Nanobody variants against a VapC family toxin

The target is a VapC family toxin of a type II toxin-antitoxin system: MSVPDRVVFDIEPIVAHADDEPGSESVEEYLNAITAENATGYISRVNLTEIRYIIARKYDRNVADEYLDWLLDLGLTPVNIEALWDNAAEYVIEYNPSLGDSFALATAEAVDGTLLVGADDDYDDITTVAIERFREDPA

The starting nanobody, numbered sequentially along its chain, is: QLQLVESGGGLVQAGGSMRLSCAASGSIDGKLMGWHRQAPGKQRELVANIGKDRIYYDDSVKGRFTISRDNTKNTVYLQMNSLKVEDTAVYYCARVDFPGSIRRYWGQGTQVTVSS

Folding the sequences together gives this model.
């Protein structure tokens, strides 16, 4: 599988990887490419906020802190809200995704990257960003 | 398969000291290791963690407890000084792995009883 040059993550692929859900092995290939510097990975600060409290609720604050350090040490580039917020609002207006998803879409557009999504077909109408799926629609 | 075995618990008078050990069957180098405790009728709570760059202590034990690790012996320690009756609990060693998936492993627990 060829990994795009610029990959954008929201919470879904990261949580699937953290929890060893279906598609975790596919997400690992994207992360390995980023570690090897064969691709550039991006994630919005809003999505990092979500990952932090999701992991903290499931485990504890210290596991979340260590996990985020590990994740960023892989080479993911955080993207600040200042660059994203206006376009994220436009995505909410046009497509009504979650707020986290709107920041992920805005990030993908801002860096001209490919957004890594799950099996959800909510993205069928979005043509402003390239999309790849890390897992198939389950039976 | 990874095993975590706690030892060093027992009965101790208030104001005393005790050192807990947690021997792992595999390498702990680079892993997040920690101690949790569960007092009667209470939920298990985090006492201390030791990771790559961070050490955390719950406020109730700061200044009294010290977590440390010896990666060559695959062992984590909890030095408990100035023990109080409210420190009475079963103490569990925990390990959290991050290579890929988050996985948490628990030991069997060791009883610490602090008498007044």
């Amino acid at each position: 599988m060829s990994v795009p040059d610029r990959v954008v993550f929201d919470i879904e692929p990261i949580v699937a990887h953290a929890d060893d859900e279906p598609g975790s092995e596919s997400v690992e290939e994207y992360l390995n490419a980023i570690t090897a510097e064969n691709a550039t990975g991006y994630i919005s600060r809003v999505n990092l906020t979500e990952i932090r409290y999701i992991i903290a609720r499931k485990y504890d604050r210290n596991v979340a802190d260590e996990y985020l350090d590990w994740l960023l040490d892989l080479g993911l580039t955080p993207v600040n809200i200042e660059a994203l917020w206006d376009n994220a609002a436009e995505y909410v207006i046009e497509y009504n995704p979650s707020l986290g998803d709107s920041f992920a879409l805005a990030t993908a557009e801002a860096v001209d990257g490919t957004l890594l999504v799950g099996a959800d077909d909510d993205y069928d109408d979005i043509t402003t960003v390239a999309i790849e799926r890390f897992r198939e629609d389950p039976a | 398969q990874l095993q975590l075995v706690e030892s060093g618990g027992g009965l101790v008078q208030a104001g005393g000291s005790m050192r807990l050990s947690c021997a792992a069957s595999g390498s702990i180098d680079g892993k997040l290791m920690g101690w949790h405790r569960q007092a009667p009728g209470k939920q298990r709570e985090l006492v201390a963690n030791i990771g790559k760059d961070r050490i955390y202590y719950d406020d109730s034990v700061k200044g009294r407890f010290t977590i440390s690790r010896d990666n060559t012996k695959n062992t984590v320690y909890l030095q408990m000084n100035s023990l109080k009756v409210e420190d009475t609990a079963v103490y569990y060693c925990a390990r959290v792995d991050f290579p890929g998936s988050i996985r948490r492993y628990w030991g069997q627990g060791t009883q610490v009883t602090v008498s007044s």

All structures and outcomes here are computed predictions, and none is a laboratory measurement.

Trial 1 makes I102L in CDR3 and gives a predicted loss against the starting design. Binder Ile102 forms a backbone-to-backbone hydrogen bond with target Ala18, and its side chain nestles among target Ala18, Ile55, Tyr59 and Tyr67. The leucine variant cannot be placed reliably on the target. Since the two side chains match in size and are both hydrophobic, the position of the branch may matter.

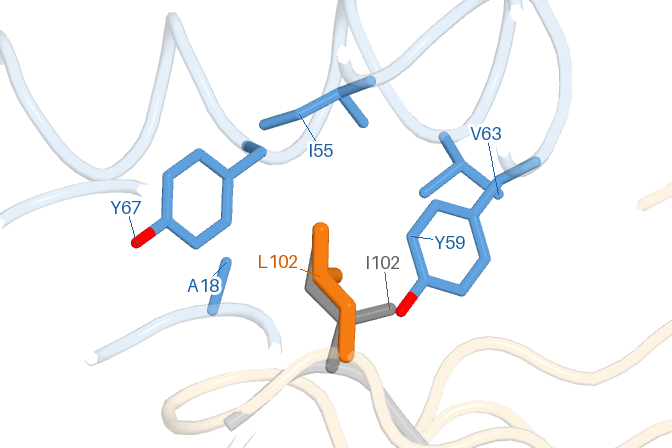
Close-up of I102L, with the old side chain in gray, the new one in orange, and target Ala18, Ile55, Tyr59, Val63 and Tyr67 in blue. The close-ups each come from a single predicted structure, whose polar contacts are dashed; the text goes by what most predictions agree on, which may be fewer bonds.

Trial 2, Y56R+I102Y, is strongly disfavored by the calculation. In CDR2, the ring that rests on target Asn62 gives way to a flexible, charged side chain, while position 102 brings a larger, more polar group to its hydrophobic site. No dependable binding geometry emerges, and either mutation could be responsible.

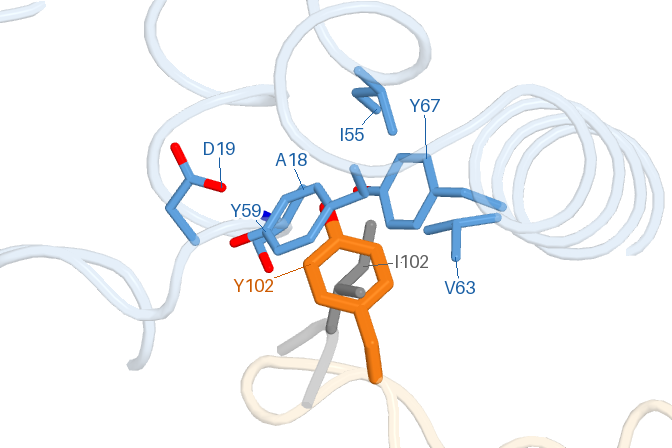
I102Y beside target Ala18, Asp19, Ile55, Tyr59, Val63 and Tyr67.

In trial 3, R54Y in CDR2 produces a large predicted loss. Binder Arg54 forms salt bridges with Glu66 and Asp69, which lie on the same face of a target helix. With tyrosine there, the nanobody's placement becomes uncertain, probably because a neutral ring cannot supply the charge pairing that anchors this loop.

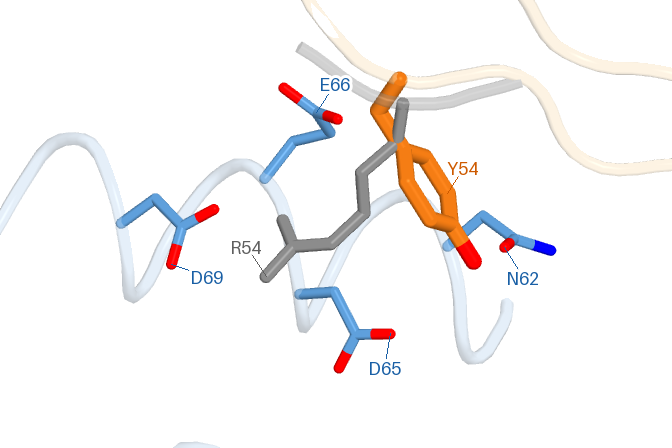
R54Y laid onto the earlier design's pose, with target Asn62, Asp65, Glu66 and Asp69.

The calculation disfavors trial 4, L32Y+R104Y, so the starting design remains the running best. Leu32 in CDR1 lies against target Val63 and Glu66, and Arg104 in CDR3 pairs with target Asp60. The mutations add bulk at the first site and remove a charge at the second, but the variant has no trustworthy pose and their effects cannot be separated.

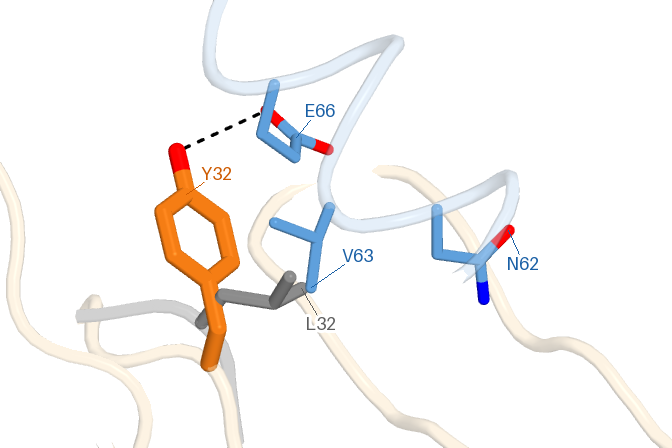
L32Y next to target Asn62, Val63 and Glu66.

Trial 5 makes S101G in CDR3, a large predicted gain that becomes the running best. Serine hydrogen-bonds to the backbone of target His17 and leans on target Asp20, whereas glycine bonds to His17 through its own backbone. Its neighbors also engage: binder Pro99 now meets target Trp70, and the backbone of binder Gly100 hydrogen-bonds to target Glu28. Having no side chain and more backbone freedom, glycine plausibly lets this whole stretch settle against the target.

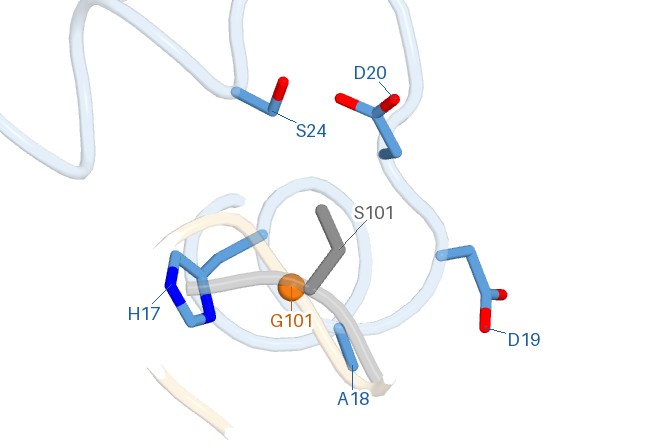
S101G with target His17, Ala18, Asp19, Asp20 and Ser24.

Trial 6 adds R103G and is strongly disfavored. The salt bridge from this CDR3 arginine to target Asp20 disappears, glycine makes no lasting contact, and the nanobody shifts on the target. The missing charge may contribute, but so may excess flexibility, since binder Ile102 now has a glycine on each side.

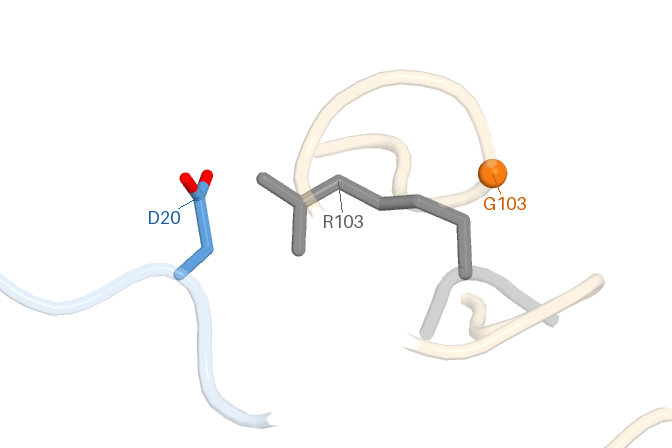
R103G and target Asp20.

Y56L, in trial 7, is favored by the calculation and joins S101G in the running best. Tyrosine rests on target Asn62, while leucine reaches both Asn62 and Asp60. Nearby, binder Asn49 gains a hydrogen bond to target Asp60, and binder Arg54 gains a salt bridge to target Asp65, suggesting that the smaller side chain lets CDR2 sit more snugly. The bridge between binder Arg103 and target Asp20 is lost, so that pairing is dispensable in this setting.

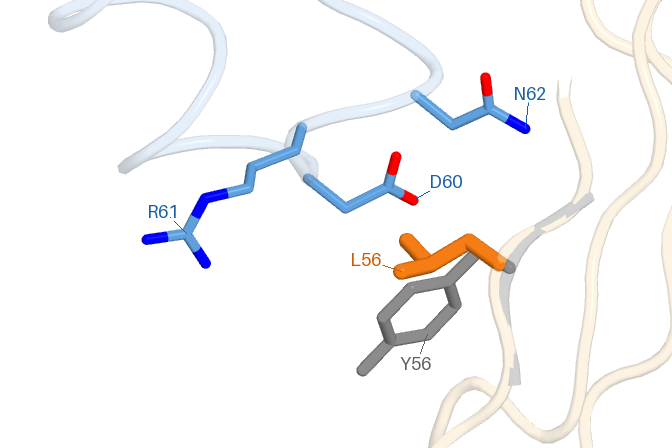
Y56L, with the old binder laid onto the new pose, near target Asp60, Arg61 and Asn62.

Trial 8, R54K+I102Y, brings a large predicted loss. Binder Arg54 by now pairs with target Asp65, Glu66 and Asp69 and makes a backbone hydrogen bond to target Asn62. Lysine keeps the charge but lacks the broad guanidinium group that suits a cluster of carboxylates. The variant cannot be positioned with confidence, as in the earlier pair containing I102Y, so the cost of lysine alone is unknown.

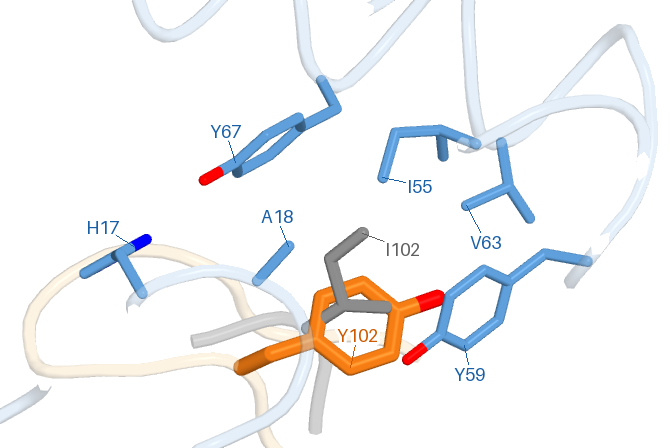
I102Y laid onto the earlier design's pose, among target His17, Ala18, Ile55, Tyr59, Val63 and Tyr67.

Trial 9 combines L56G+F98H and is disfavored. Glycine at 56 gives up leucine's packing on target Asp60 and only grazes Asn62. In CDR3, histidine at 98 keeps phenylalanine's contacts with target Glu66, Tyr67 and Trp70. The visible loss is at position 56, although a more polar ring may also be a poorer partner for the target's aromatic residues.

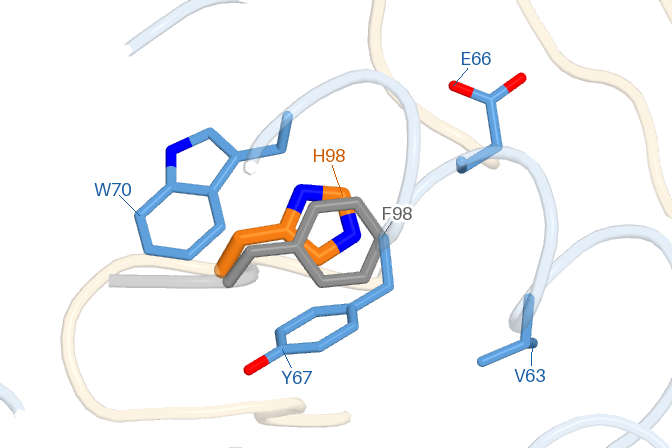
F98H against target Val63, Glu66, Tyr67 and Trp70.

In trial 10, G101H leads to a large predicted loss. Histidine hydrogen-bonds to the backbone of target His17 and touches Asp20, much as serine does, and also packs against His17. However, the bond from binder Gly100 to target Glu28 disappears. A side chain here seems to disturb the seating of the loop by more than its own contacts repay.

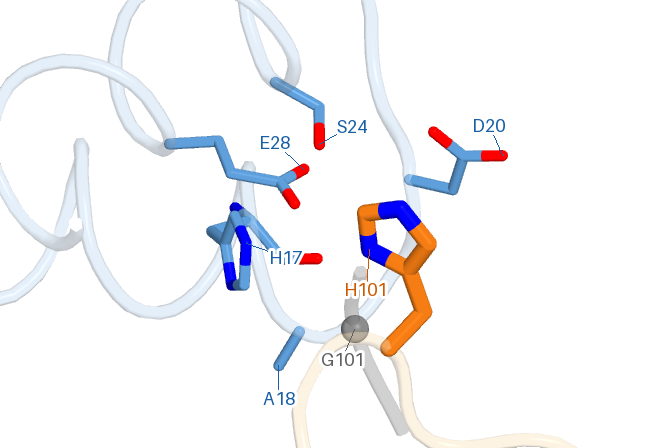
G101H with target His17, Ala18, Asp20, Ser24 and Glu28.

Trial 11 applies I102L to the present running best, and the calculation disfavors it. Leucine retains the backbone bond to target Ala18 and the packing against Ala18, Ile55, Tyr59, Val63 and Tyr67. The differences lie elsewhere: binder Gly100 and Gly101 lose their bonds to target Glu28 and His17, and binder Leu32 leaves target Glu66, while binder Pro99 gains a backbone bond to His17. Leucine apparently fits the site at some expense to the surrounding loop.

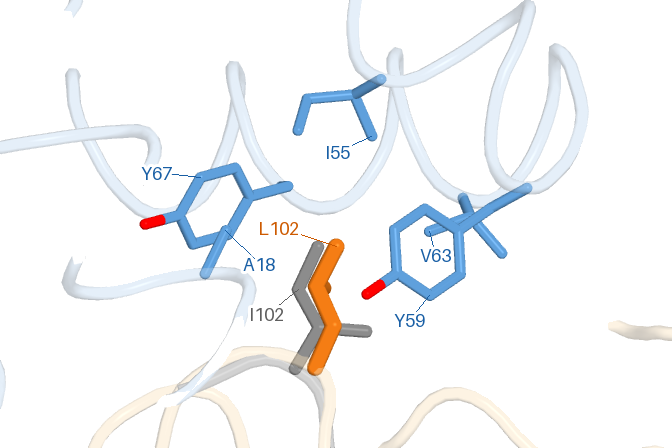
I102L among target Ala18, Ile55, Tyr59, Val63 and Tyr67.

Trial 12, L32S+F98M, is strongly disfavored. Binder Leu32 covers target Asn62, Val63 and Glu66, which the short, polar serine scarcely reaches. Methionine at 98 keeps target Glu66 and Tyr67 but loses Trp70. The hydrogen bonds from binder Asn49 to target Asp60 and from binder Gly101 to target His17 also go. Thinner packing at both sites may loosen the wider interface, though the share of each mutation is unresolved.

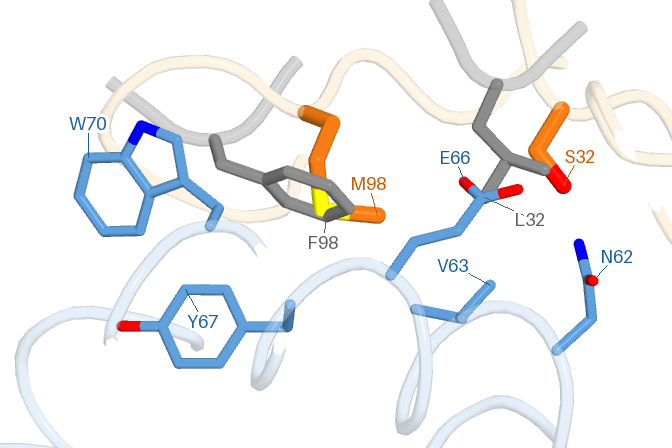
L32S+F98M with target Asn62, Val63, Glu66, Tyr67 and Trp70.

G100K, in trial 13, leaves the prediction essentially unchanged and is not carried forward. This CDR3 position trades a backbone hydrogen bond to target Glu28 for side-chain packing and a salt bridge with the same residue. Binder Pro99 also gains a backbone bond to target His17, and binder Arg103 pairs with target Asp20 again. Position 100 thus tolerates a long side chain, but the contacts do not explain why these additions bring no benefit.

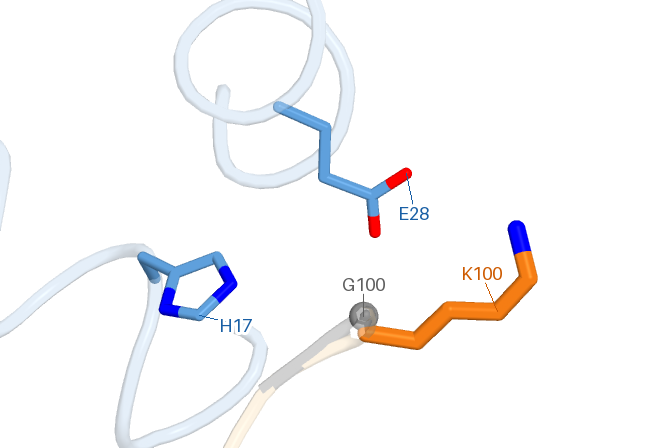
G100K beside target His17 and Glu28.

Trial 14 makes K52G+G101I, with a large predicted loss. In CDR2, Lys52 only brushes target Glu66, and glycine forms a backbone hydrogen bond to it. Isoleucine at 101 rests on target Asp20 but lacks the bond to His17. Binder Phe98, Gly100 and Ile102 lose target Trp70, Glu28 and Val63, respectively, while binder Val96 picks up Val63 and Arg103 regains Asp20. This pattern fits crowding at position 101, although K52G may contribute.

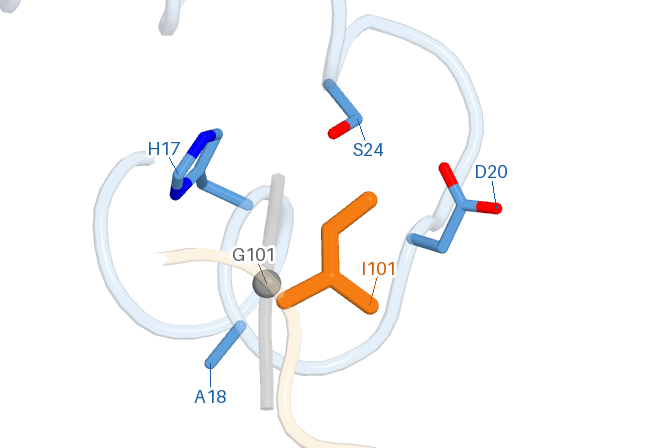
G101I near target His17, Ala18, Asp20 and Ser24.

The calculation strongly disfavors L32Y+L56Y in trial 15. Tyrosine at 32 keeps target Glu66 but loses Asn62 and Val63, and tyrosine at 56 has no stable contact where leucine meets Asp60 and Asn62. Binder Leu46, in the framework, moves from target Asp60 to Asn62, binder Asn49 loses its bond to Asp60, and binder Arg54 no longer packs against target Asp65. The rings may together be too bulky for this part of the interface.

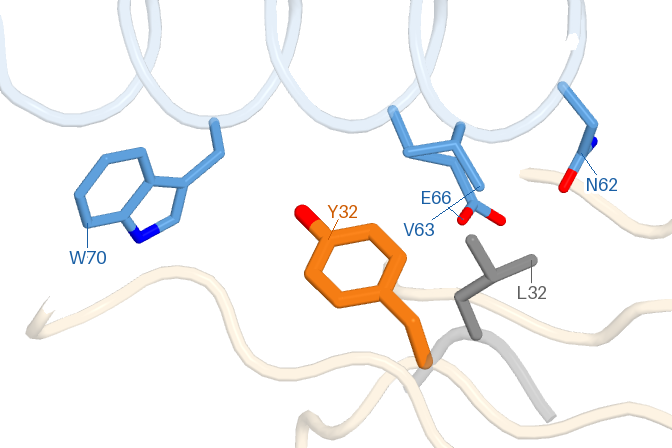
L32Y with target Asn62, Val63, Glu66 and Trp70.

Trial 16, I55V+R104Y, yields a predicted gain, and both mutations enter the running best. Binder position 55 in CDR2 only skims target Asn62, whether it holds isoleucine or valine. Binder Arg104 no longer has its starting salt bridge and hardly reaches target Tyr59, whereas tyrosine packs against that residue. This aromatic contact is the likelier source of the gain, although neither mutation is tested alone. R104Y is also part of the disfavored pair in trial 4, with a different partner and background.

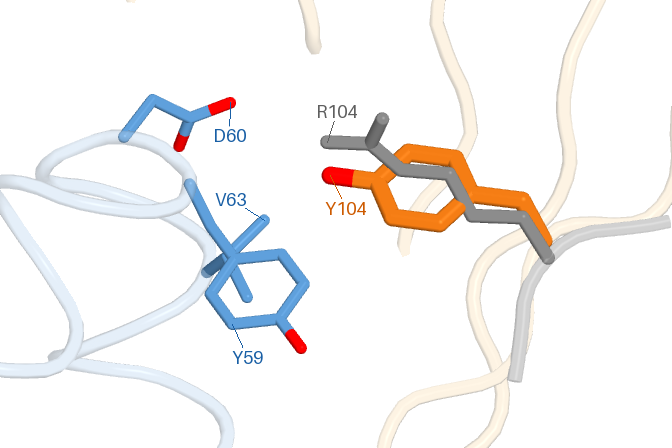
R104Y next to target Tyr59, Asp60 and Val63.

In trial 17, I102F is disfavored and is not retained. Phenylalanine keeps isoleucine's backbone bond to target Ala18 and its packing against Ala18, Ile55, Tyr59, Val63 and Tyr67, so the contacts do not account for the result. A preference for isoleucine's compact, beta-branched shape would be consistent with the leucine and tyrosine variants as well.

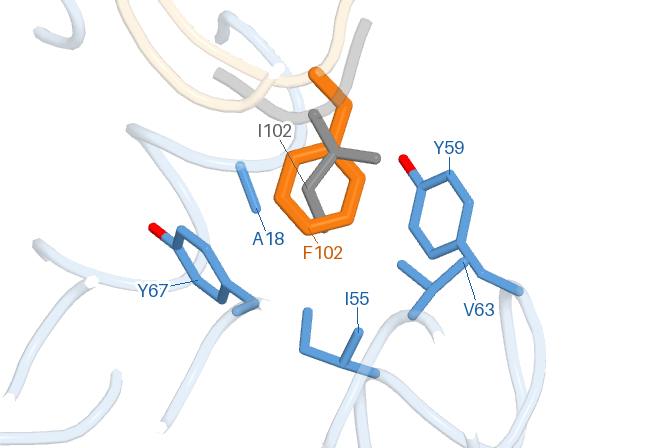
I102F among target Ala18, Ile55, Tyr59, Val63 and Tyr67.

The best design overall is that of trial 16, which carries I55V+Y56L+S101G+R104Y. It shows a large predicted gain over the start, and its interface is modelled with confidence.

Its sequence is: QLQLVESGGGLVQAGGSMRLSCAASGSIDGKLMGWHRQAPGKQRELVANIGKDRVLYDDSVKGRFTISRDNTKNTVYLQMNSLKVEDTAVYYCARVDFPGGIRYYWGQGTQVTVSS

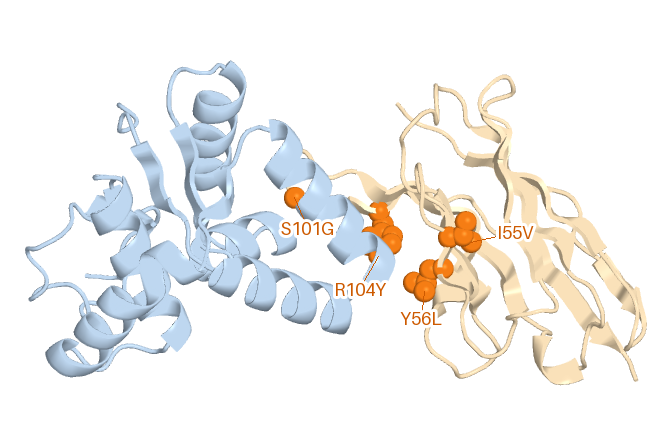
The whole final complex, with the target in pale blue, the binder in pale orange, and the side chains that differ from the start as orange spheres.

Against this target, the predictions favor a binder whose CDR3 combines shaped hydrophobic packing with backbone hydrogen bonds. Isoleucine is the preferred residue among those tried at 102, where it occupies the site formed by target Ala18, Ile55, Tyr59, Val63 and Tyr67. Glycine is strongly preferred at 101, with the loop backbone bonding to target His17 and Glu28, while position 100 accepts glycine or lysine. Binder Phe98 and Pro99 cover the area around target Trp70, and tyrosine at 104 appears to suit target Tyr59.

Along the target's acidic stretch, the predictions favor arginine at binder position 54, facing Asp65, Glu66 and Asp69. They also favor medium-sized aliphatic side chains on either side, with binder Leu32 over target Asn62, Val63 and Glu66 and binder Leu56 over Asp60 and Asn62, supported by binder Leu46 and Asn49.

The calculations argue against a side chain at 101, leucine or an aromatic ring at 102, tyrosine at 54, and glycine at 103, even though the best design does without the Arg103 salt bridge. Tyrosine is also less favored than leucine at 56. With less certainty, because the evidence comes from paired mutations, they disfavor serine or tyrosine at 32, lysine at 54, glycine or arginine at 56, and histidine or methionine at 98.